The target is a bacterial protein tyrosine phosphatase, or possibly one domain of it. Its site combines nonpolar side chains on neighboring helices with a run of acidic residues, and the binder is an 88-residue minibinder that lays two helices across this surface.

Target sequence: MYREQLLFVCSRNQWRSPTAAALFDNSERYIAKSAGTSDSARIKITPGLINWADRIFVMEKRHTAILQRNYPDLIEGKSVIVLHISDDYQYQDPELIEILESRLAEYLE

Starting binder sequence: QQPARSSARFFLADFYIRNGENYIQKALQEPNRRTARRKLQAFLRLVERSIERVEQARGRIDPREYRRYMRELRRLQREVERALREVQ

Computed backbone of the complex, before any changes:
């Protein structure tokens, strides 16, 4: 029973991407993980995480640029989607969840 | 085709049901009343949207699953509304 593997990426992996991943904790259709692009990220992105993901969702366009710069061969064949969610929210803020739910609806139906 | 009763459609409802009490308790412990009210209002909107999705799926999902989701989400809705009255 295959579940699609989603990777959510922001800078420090403190608020936005861990919140996005947490939404799928009870999903039978998706498995989600999160990571950050910063050297100081709580969970730093790795080639293993990129390879694991079926689709990658980044919070800002600049995160895509960082992934392309640091992992060009791994990213070339990957679906990378930008959610355009600013760094204005803390972990599991209901307002952040509202935006995530709305933006993800276009891609996960 | 599998009926639209797959948990993929309602995994957000499951998330809210599992975590809702914790969200409410954290909001009630928030020292800033305006912040507490704003967070509870946002959470109420999330619960209400989940109720709408479950209602729209009536007739397309297992009736026992429909009744369970409606019961649990409406209970959560009442808890959030009660908490909102407490922070006014």
């Amino acid at each position: 029973m295959y579940r699609e593997q989603l990777l959510f990426v922001c800078s420090r992996n403190q608020w936005r991407s861990p919140t996005a991943a947490a939404l799928f904790d009870n999903s039978e259709r998706y498995i989600a993980k999160s990571a950050g692009t910063s050297d100081s990220a709580r969970i730093k992105i790795t080639p293993g995480l990129i390879n694991w993901a079926d689709r990658i969702f980044v919070m800002e366009k600049r995160h895509t640029a960082i992934l392309q710069r640091n992992y060009p061969d791994l990213i070339e064949g990957k679906s990378v989607i930008v959610l355009h969610i600013s760094d204005d929210y803390q972990y599991q803020d209901p307002e952040l969840i509202e935006i995530l739910e709305s933006r993800l609806a276009e891609y996960l139906e | 085709q599998q009926p639209a009763r797959s948990s993929a459609r309602f995994f957000l409802a499951d998330f809210y049901i599992r975590n809702g009490e914790n969200y409410i308790q954290k909001a009630l412990q928030e020292p800033n009343r305006r912040t507490a009210r704003r967070k509870l209002q946002a959470f109420l909107r999330l619960v209400e949207r989940s109720i709408e999705r479950v209602e729209q799926a009536r007739g397309r999902i297992d009736p026992r699953e429909y009744r369970r989701y409606m019961r649990e989400l409406r209970r959560l809705q009442r808890e959030v509304e009660r908490a909102l009255r407490e922070v006014q």

The binder's first helix brings mostly nonpolar side chains to the region around the target's Leu23 and Ile97. Its second helix covers the target's Pro94 and offers basic side chains to Asp93, Glu95, Glu98 and Glu101. Each trial makes a change in the binder and compares the result with the template, the best design up to that point, beginning with the starting sequence. All structures and effects are computed, and none has been confirmed by experiment.

In trial 1, F15G is predicted to be highly detrimental to binding relative to the template. The binder's Phe15, on the first helix, rests against the target's Ala22 and Leu23, whereas the glycine variant cannot be placed on the target with confidence. Glycine removes the whole side chain and also favors helix formation poorly, so both lost packing and a less stable helix may contribute.

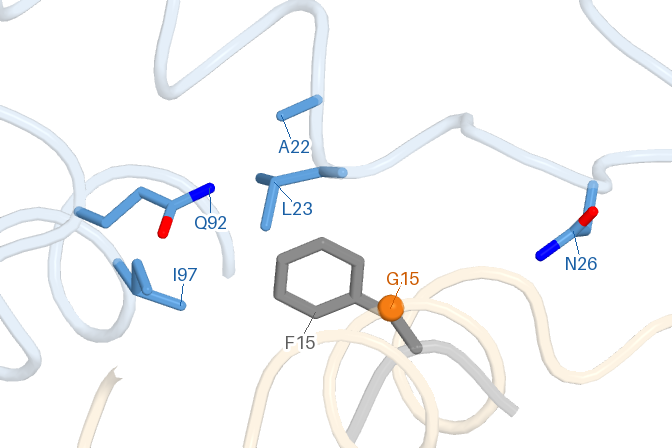
F15G near the target's Ala22, Leu23 and Ile97, with the old side chain in gray, the new residue in orange and target residues in blue. Each close-up shows one of several predicted models, with close polar atoms joined by dashes; the text follows the consensus of the predictions, so the two can differ.

Owing to F15I, in trial 2, the modelled complex weakens greatly. Isoleucine keeps the position nonpolar, yet again no reliable binding mode emerges. It is shorter than phenylalanine and branches close to the backbone, which suggests that the target's Ala22 and Leu23 call for the reach and flat face of a ring. The template keeps Phe15.

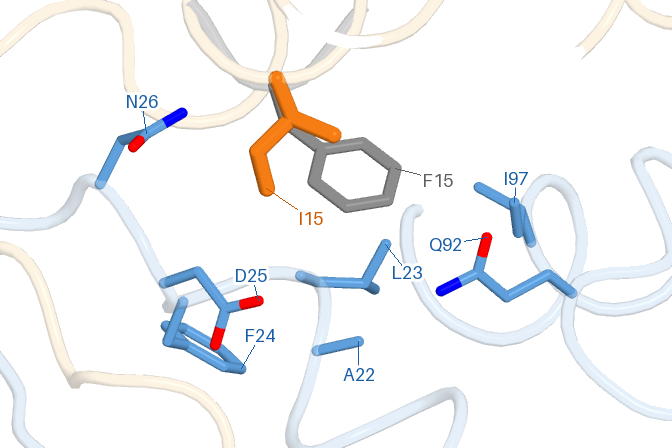
F15I laid onto the template's pose, near the target's Ala22, Leu23 and Ile97.

After F11L, in trial 3, the binder is expected to bind far more loosely. Its Phe11 lies one helical turn before Phe15 and contacts the target's Leu23, Phe24 and Ser27. With leucine, the position of the binder becomes uncertain. In this template, a smaller aliphatic side chain apparently cannot reproduce the fit of the ring.

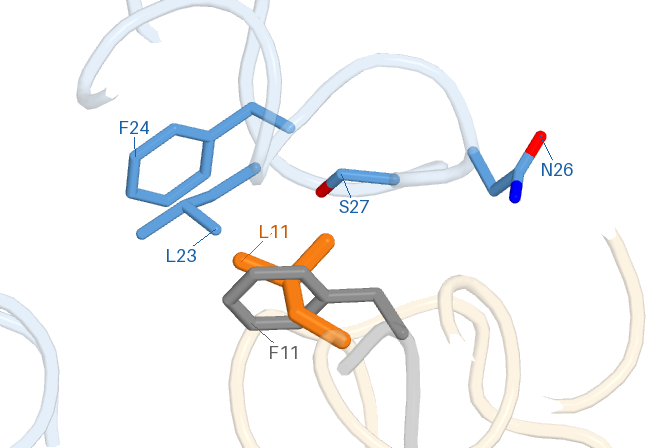
F11L superimposed on the template's pose, beside the target's Leu23, Phe24 and Ser27.

The main point about R45E, in trial 4, is that it severely weakens the predicted interaction. The binder's Arg45, on the second helix, forms a salt bridge with the target's Glu98, and the variant has no dependable docked structure. Reversing the charge removes an attraction and brings a carboxylate to an already acidic surface, a plausible cause of the loss.

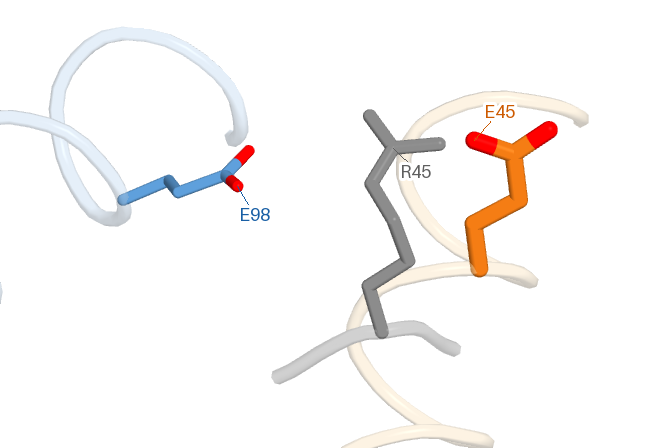
R45E and the target's Glu98.

Trial 5 introduces R53K, and predicted affinity is maintained. Lysine takes over the salt bridge that the binder's Arg53 makes with the target's Glu101, so either basic side chain seems adequate here. Elsewhere, the binder's Tyr16 loses its hydrogen bond to Glu101, Arg49 gives up its salt bridge to Glu98 while packing against Glu101, and Tyr23 gains contact with Pro94. These adjustments bring no net advantage, and the template stays as it is.

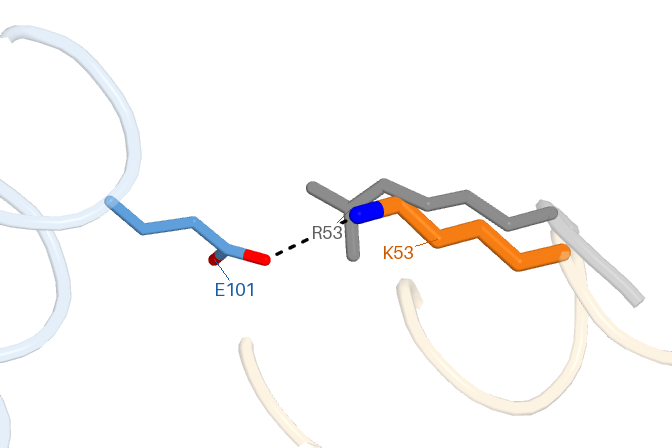
R53K and the target's Glu101.

In trial 6, F11Y is predicted to be neutral for binding. Tyrosine touches the target's Leu23, Phe24 and Ser27 just as phenylalanine does, and the binder's Phe15 adds contacts with Gln92 and Ile97. The shared six-membered ring probably preserves the fit that leucine could not, while the hydroxyl group offers no evident benefit. The change is not carried forward.

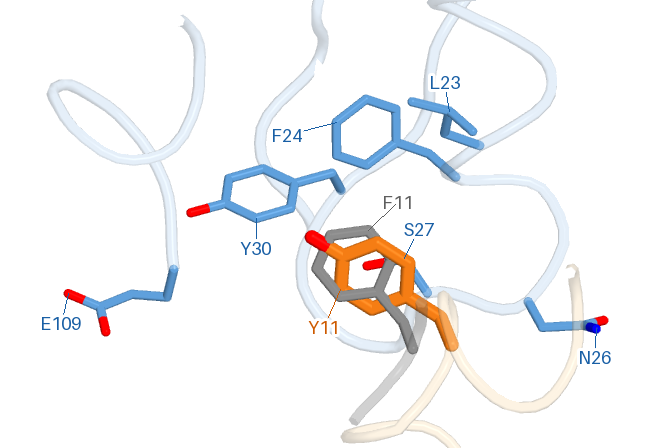
F11Y among the target's Leu23, Phe24, Asn26 and Ser27.

With F11S, in trial 7, the computed complex weakens, though less than with leucine. Serine gives up the ring's packing and instead forms a hydrogen bond with the target's Asp25. The binder's Phe15 and Tyr23 gain contacts with Gln92 and Pro94, respectively, but the hydrogen bonds from Tyr16 to Glu101 and from Tyr23 to Gln92 disappear. The small polar residue seems to permit a somewhat different arrangement, whose gains do not cover its losses.

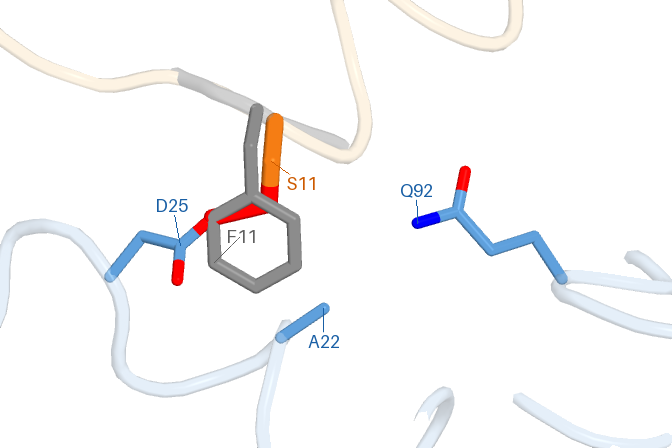
F11S with the earlier binder laid onto the new pose, near the target's Ala22, Asp25 and Gln92.

After R49K, in trial 8, the binder is expected to bind as before. Its Arg49 forms salt bridges with the target's Glu98 and Glu101, whereas lysine only grazes Glu101; the binder's Phe15 meanwhile picks up contact with Gln92. These particular salt bridges thus appear dispensable, perhaps because lysine still supplies positive charge near the acidic surface. The template retains arginine.

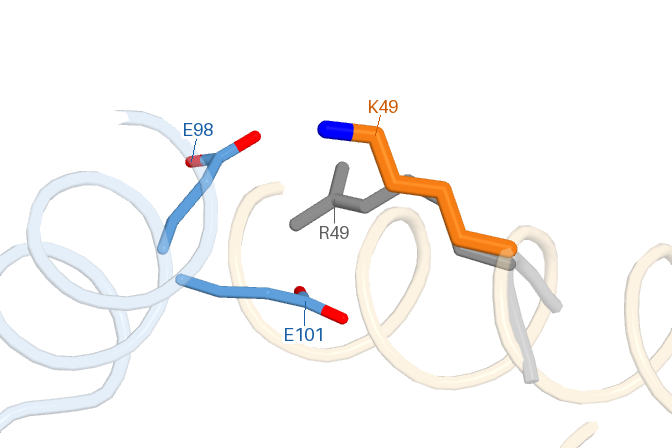
R49K beside the target's Glu98 and Glu101.

F43H, in trial 9, leaves the predicted strength of the interaction essentially alone. Histidine sits against the target's Pro94 as the binder's Phe43 does, consistent with the tendency of aromatic rings to stack on proline. The binder does shift, however. Its Arg9, Phe11 and Phe15 gain contacts with the target's Arg29, Glu101 and Ile97, respectively, while Phe11 leaves Ser27, Leu12 leaves Leu23 and Tyr16 leaves Ile97. A more polar ring is tolerated but is not adopted.

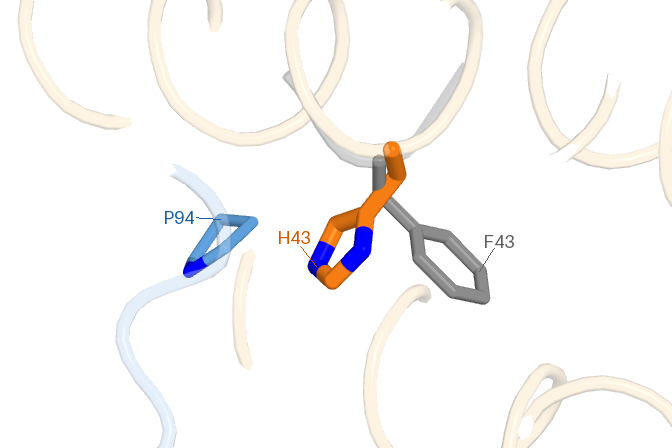
F43H and the target's Pro94.

Trial 10 makes the change R45Q, and predicted affinity falls sharply. Glutamine cannot replace the salt bridge to the target's Glu98, and no trustworthy pose is obtained. Because a neutral side chain fares poorly, as the acidic one did, charge repulsion cannot be the whole explanation for trial 4. The positive charge of the binder's Arg45, possibly together with its length, appears to matter in itself.

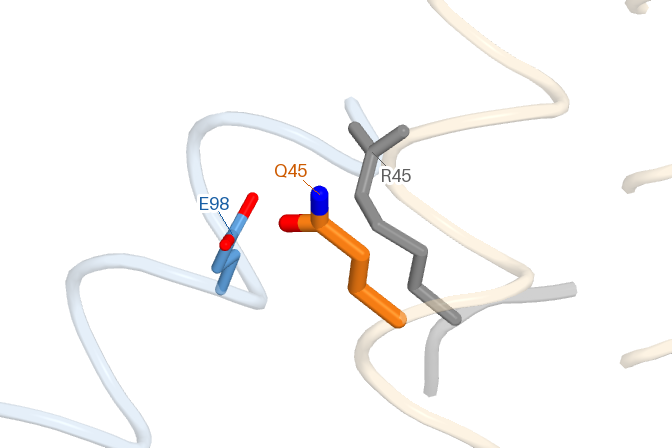
R45Q and the target's Glu98.

In trial 11, F11H is predicted to be strongly detrimental to binding. The variant lacks a well-defined placement, in contrast to the template, where Phe11 lies on the target's Leu23, Phe24 and Ser27. Histidine is aromatic but smaller and more polar than phenylalanine, and may suit these largely nonpolar partners poorly. The contacts do not explain why histidine and leucine both fare worse than serine.

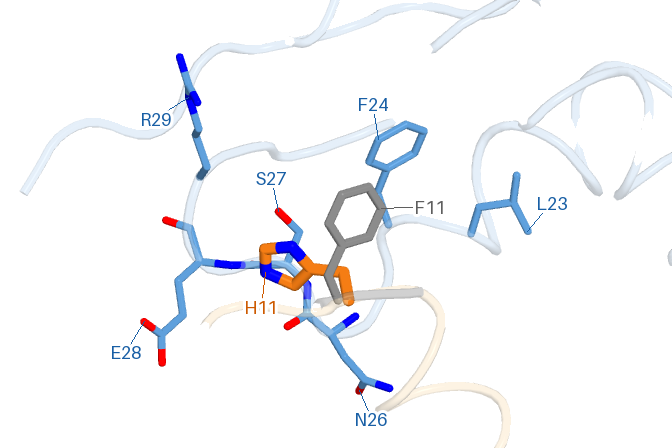
F11H laid onto the template's pose, near the target's Leu23, Phe24 and Ser27.

Owing to F43G, in trial 12, the modelled complex weakens, and its geometry becomes uncertain. Glycine leaves no side chain to cover the target's Pro94 and may also loosen the binder's second helix. Together with the tolerance of histidine, this suggests that the position benefits from a ring, though not necessarily a strongly hydrophobic one.

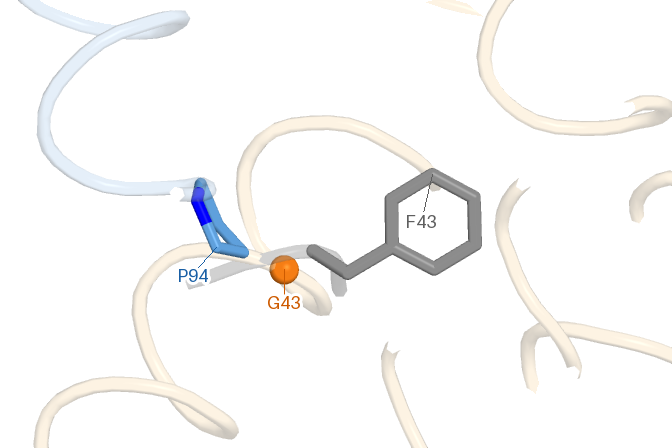
F43G and the target's Pro94.

After A8W, in trial 13, the binder is expected to bind far more tightly. Its Ala8, early in the first helix, touches only the target's Arg29. Tryptophan instead lies among Phe24, Tyr30, Leu104 and Leu108, and also contacts Glu101 and Glu109. The large indole ring probably succeeds by burying aromatic and aliphatic surface that alanine cannot reach.

The surrounding contacts change as well. The binder's Arg9 now packs against the target's Glu101, and Lys39 gains a salt bridge with Glu95. Phe11 leaves Leu23, Phe24 and Ser27 and lies against Glu28, so Trp8 has effectively taken over the contact with Phe24. The A8W variant becomes the template.

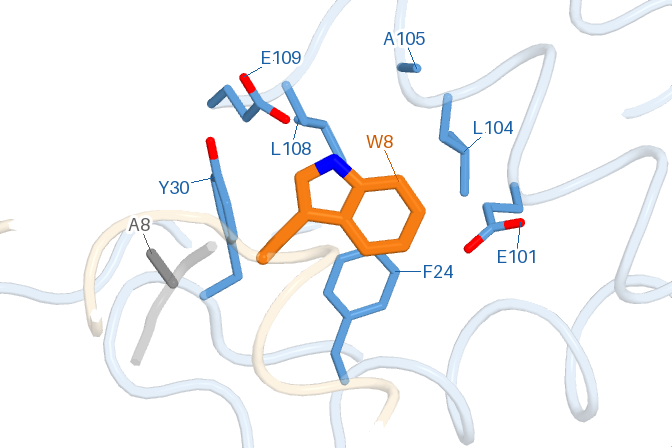
A8W among the target's Phe24, Tyr30, Leu104, Leu108 and Glu109.

The effect of D14N, in trial 14, is to weaken the predicted interaction. The binder's Asp14, on the first helix, has only marginal contact with the target's Asn26, and the same is true of asparagine. The contacts therefore do not account for the loss. A role for the negative charge within the binder is possible but unproven, and Asp14 is retained.

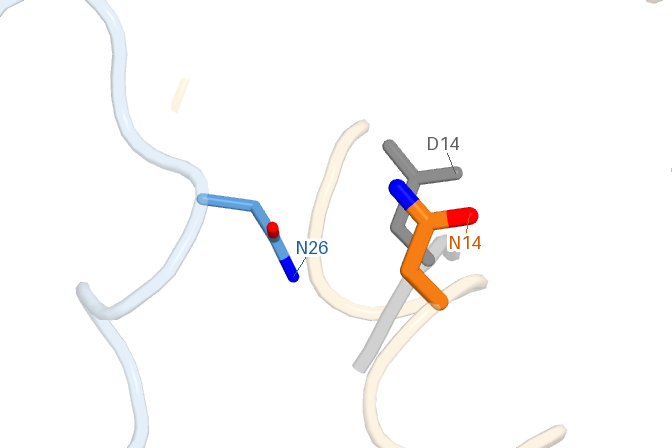
D14N and the target's Asn26.

Trial 15 applies F43G to the template containing Trp8, and predicted affinity worsens greatly. Glycine scarcely reaches the target's Pro94, which phenylalanine covers. The binder's Tyr23 also loses its hydrogen bond to Gln92 and its packing against Gln92 and Ile97, while Phe11 regains contact with Ser27. The ring at position 43 thus seems to help seat a neighboring part of the interface, a role that the tryptophan does not make redundant.

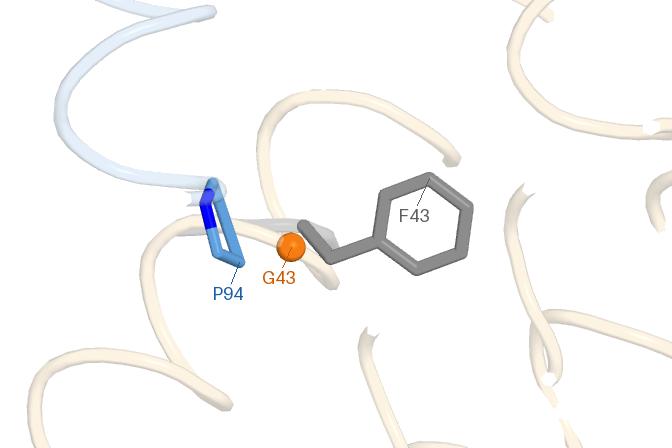
F43G in the binder carrying Trp8, beside the target's Pro94.

In trial 16, Q2P is expected to be neutral for binding. Position 2 lies in the binder's N-terminal loop, where neither glutamine nor proline makes a persistent contact with the target. Proline restricts the backbone, but that appears to matter little outside the helices and away from the interface. The template is unchanged.

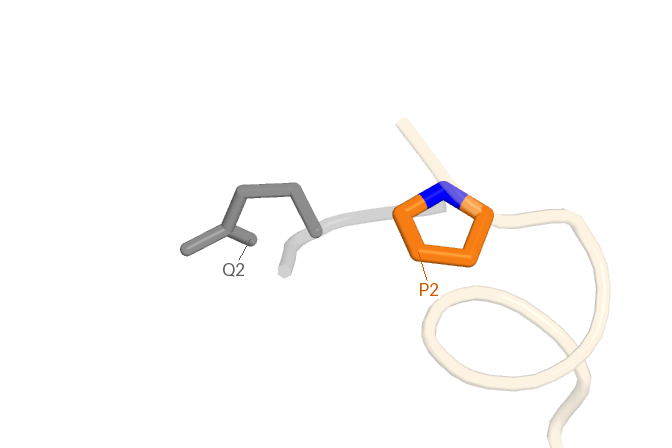
Q2P with the earlier binder laid onto the new pose, and no target residue close enough to be drawn.

With L12E, in trial 17, the computed complex weakens drastically. The binder's Leu12, a turn beyond Trp8, contacts the target's Leu23 and Glu101, and the glutamate variant has no convincing binding mode. A carboxylate here would face a nonpolar side chain on one side and a like charge on the other, so poor burial and repulsion probably act together. Leu12 stays.

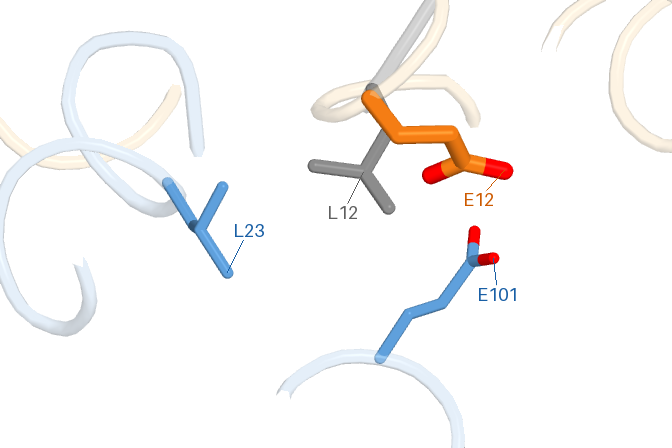
L12E superimposed on the template's pose, near the target's Leu23 and Glu101.

After F11A, in trial 18, the binder is predicted to bind more tightly. In the current template its Phe11 contacts only the target's Glu28, and the alanine that replaces it just brushes Asn26. The earlier substitutions at this position were made while the ring still packed against Leu23 and Phe24. With Trp8 present, the ring has apparently lost that job, and a small, helix-favoring residue may let the binder settle more easily. The change is kept.

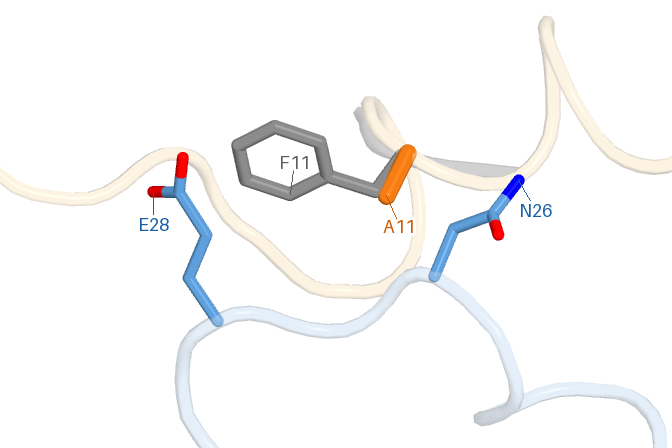
F11A near the target's Asn26 and Glu28.

The best design overall is A8W/F11A, which has a confidently modelled interface and is predicted to bind far better than the starting design.

Final binder sequence: QQPARSSWRFALADFYIRNGENYIQKALQEPNRRTARRKLQAFLRLVERSIERVEQARGRIDPREYRRYMRELRRLQREVERALREVQ

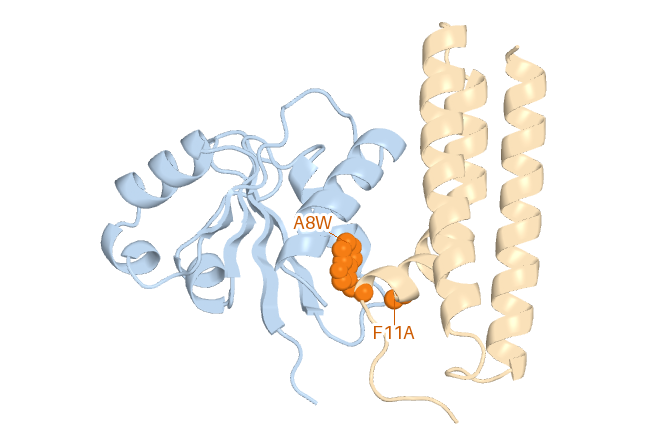
The whole final complex, with the target in pale blue, the binder in pale orange and the side chains changed by A8W/F11A as orange spheres.

For this target, the predictions favor a first helix anchored by a large aromatic residue at binder position 8. In the final model, Trp8 packs among the target's Leu23, Phe24, Tyr30, Leu104 and Leu108, while the preceding Arg5 and Ser6 make hydrogen bonds to the target's loop at Glu28 and Arg29. Position 12 is best kept nonpolar against Leu23, and position 15 favors phenylalanine over isoleucine or glycine against Ala22 and Leu23. Position 11 depends on its neighbor: it favors phenylalanine or tyrosine when position 8 is alanine, but alanine over phenylalanine once tryptophan is there.

On the second helix, the predictions favor a ring at position 43 over the target's Pro94 and arginine at position 45 opposite Glu98, with either arginine or lysine acceptable at 49 and 53 along the same acidic surface. They weigh against glycine at 15 or 43, glutamate at 12 or 45, and removal of the charge at 45 or, for less evident reasons, at 14.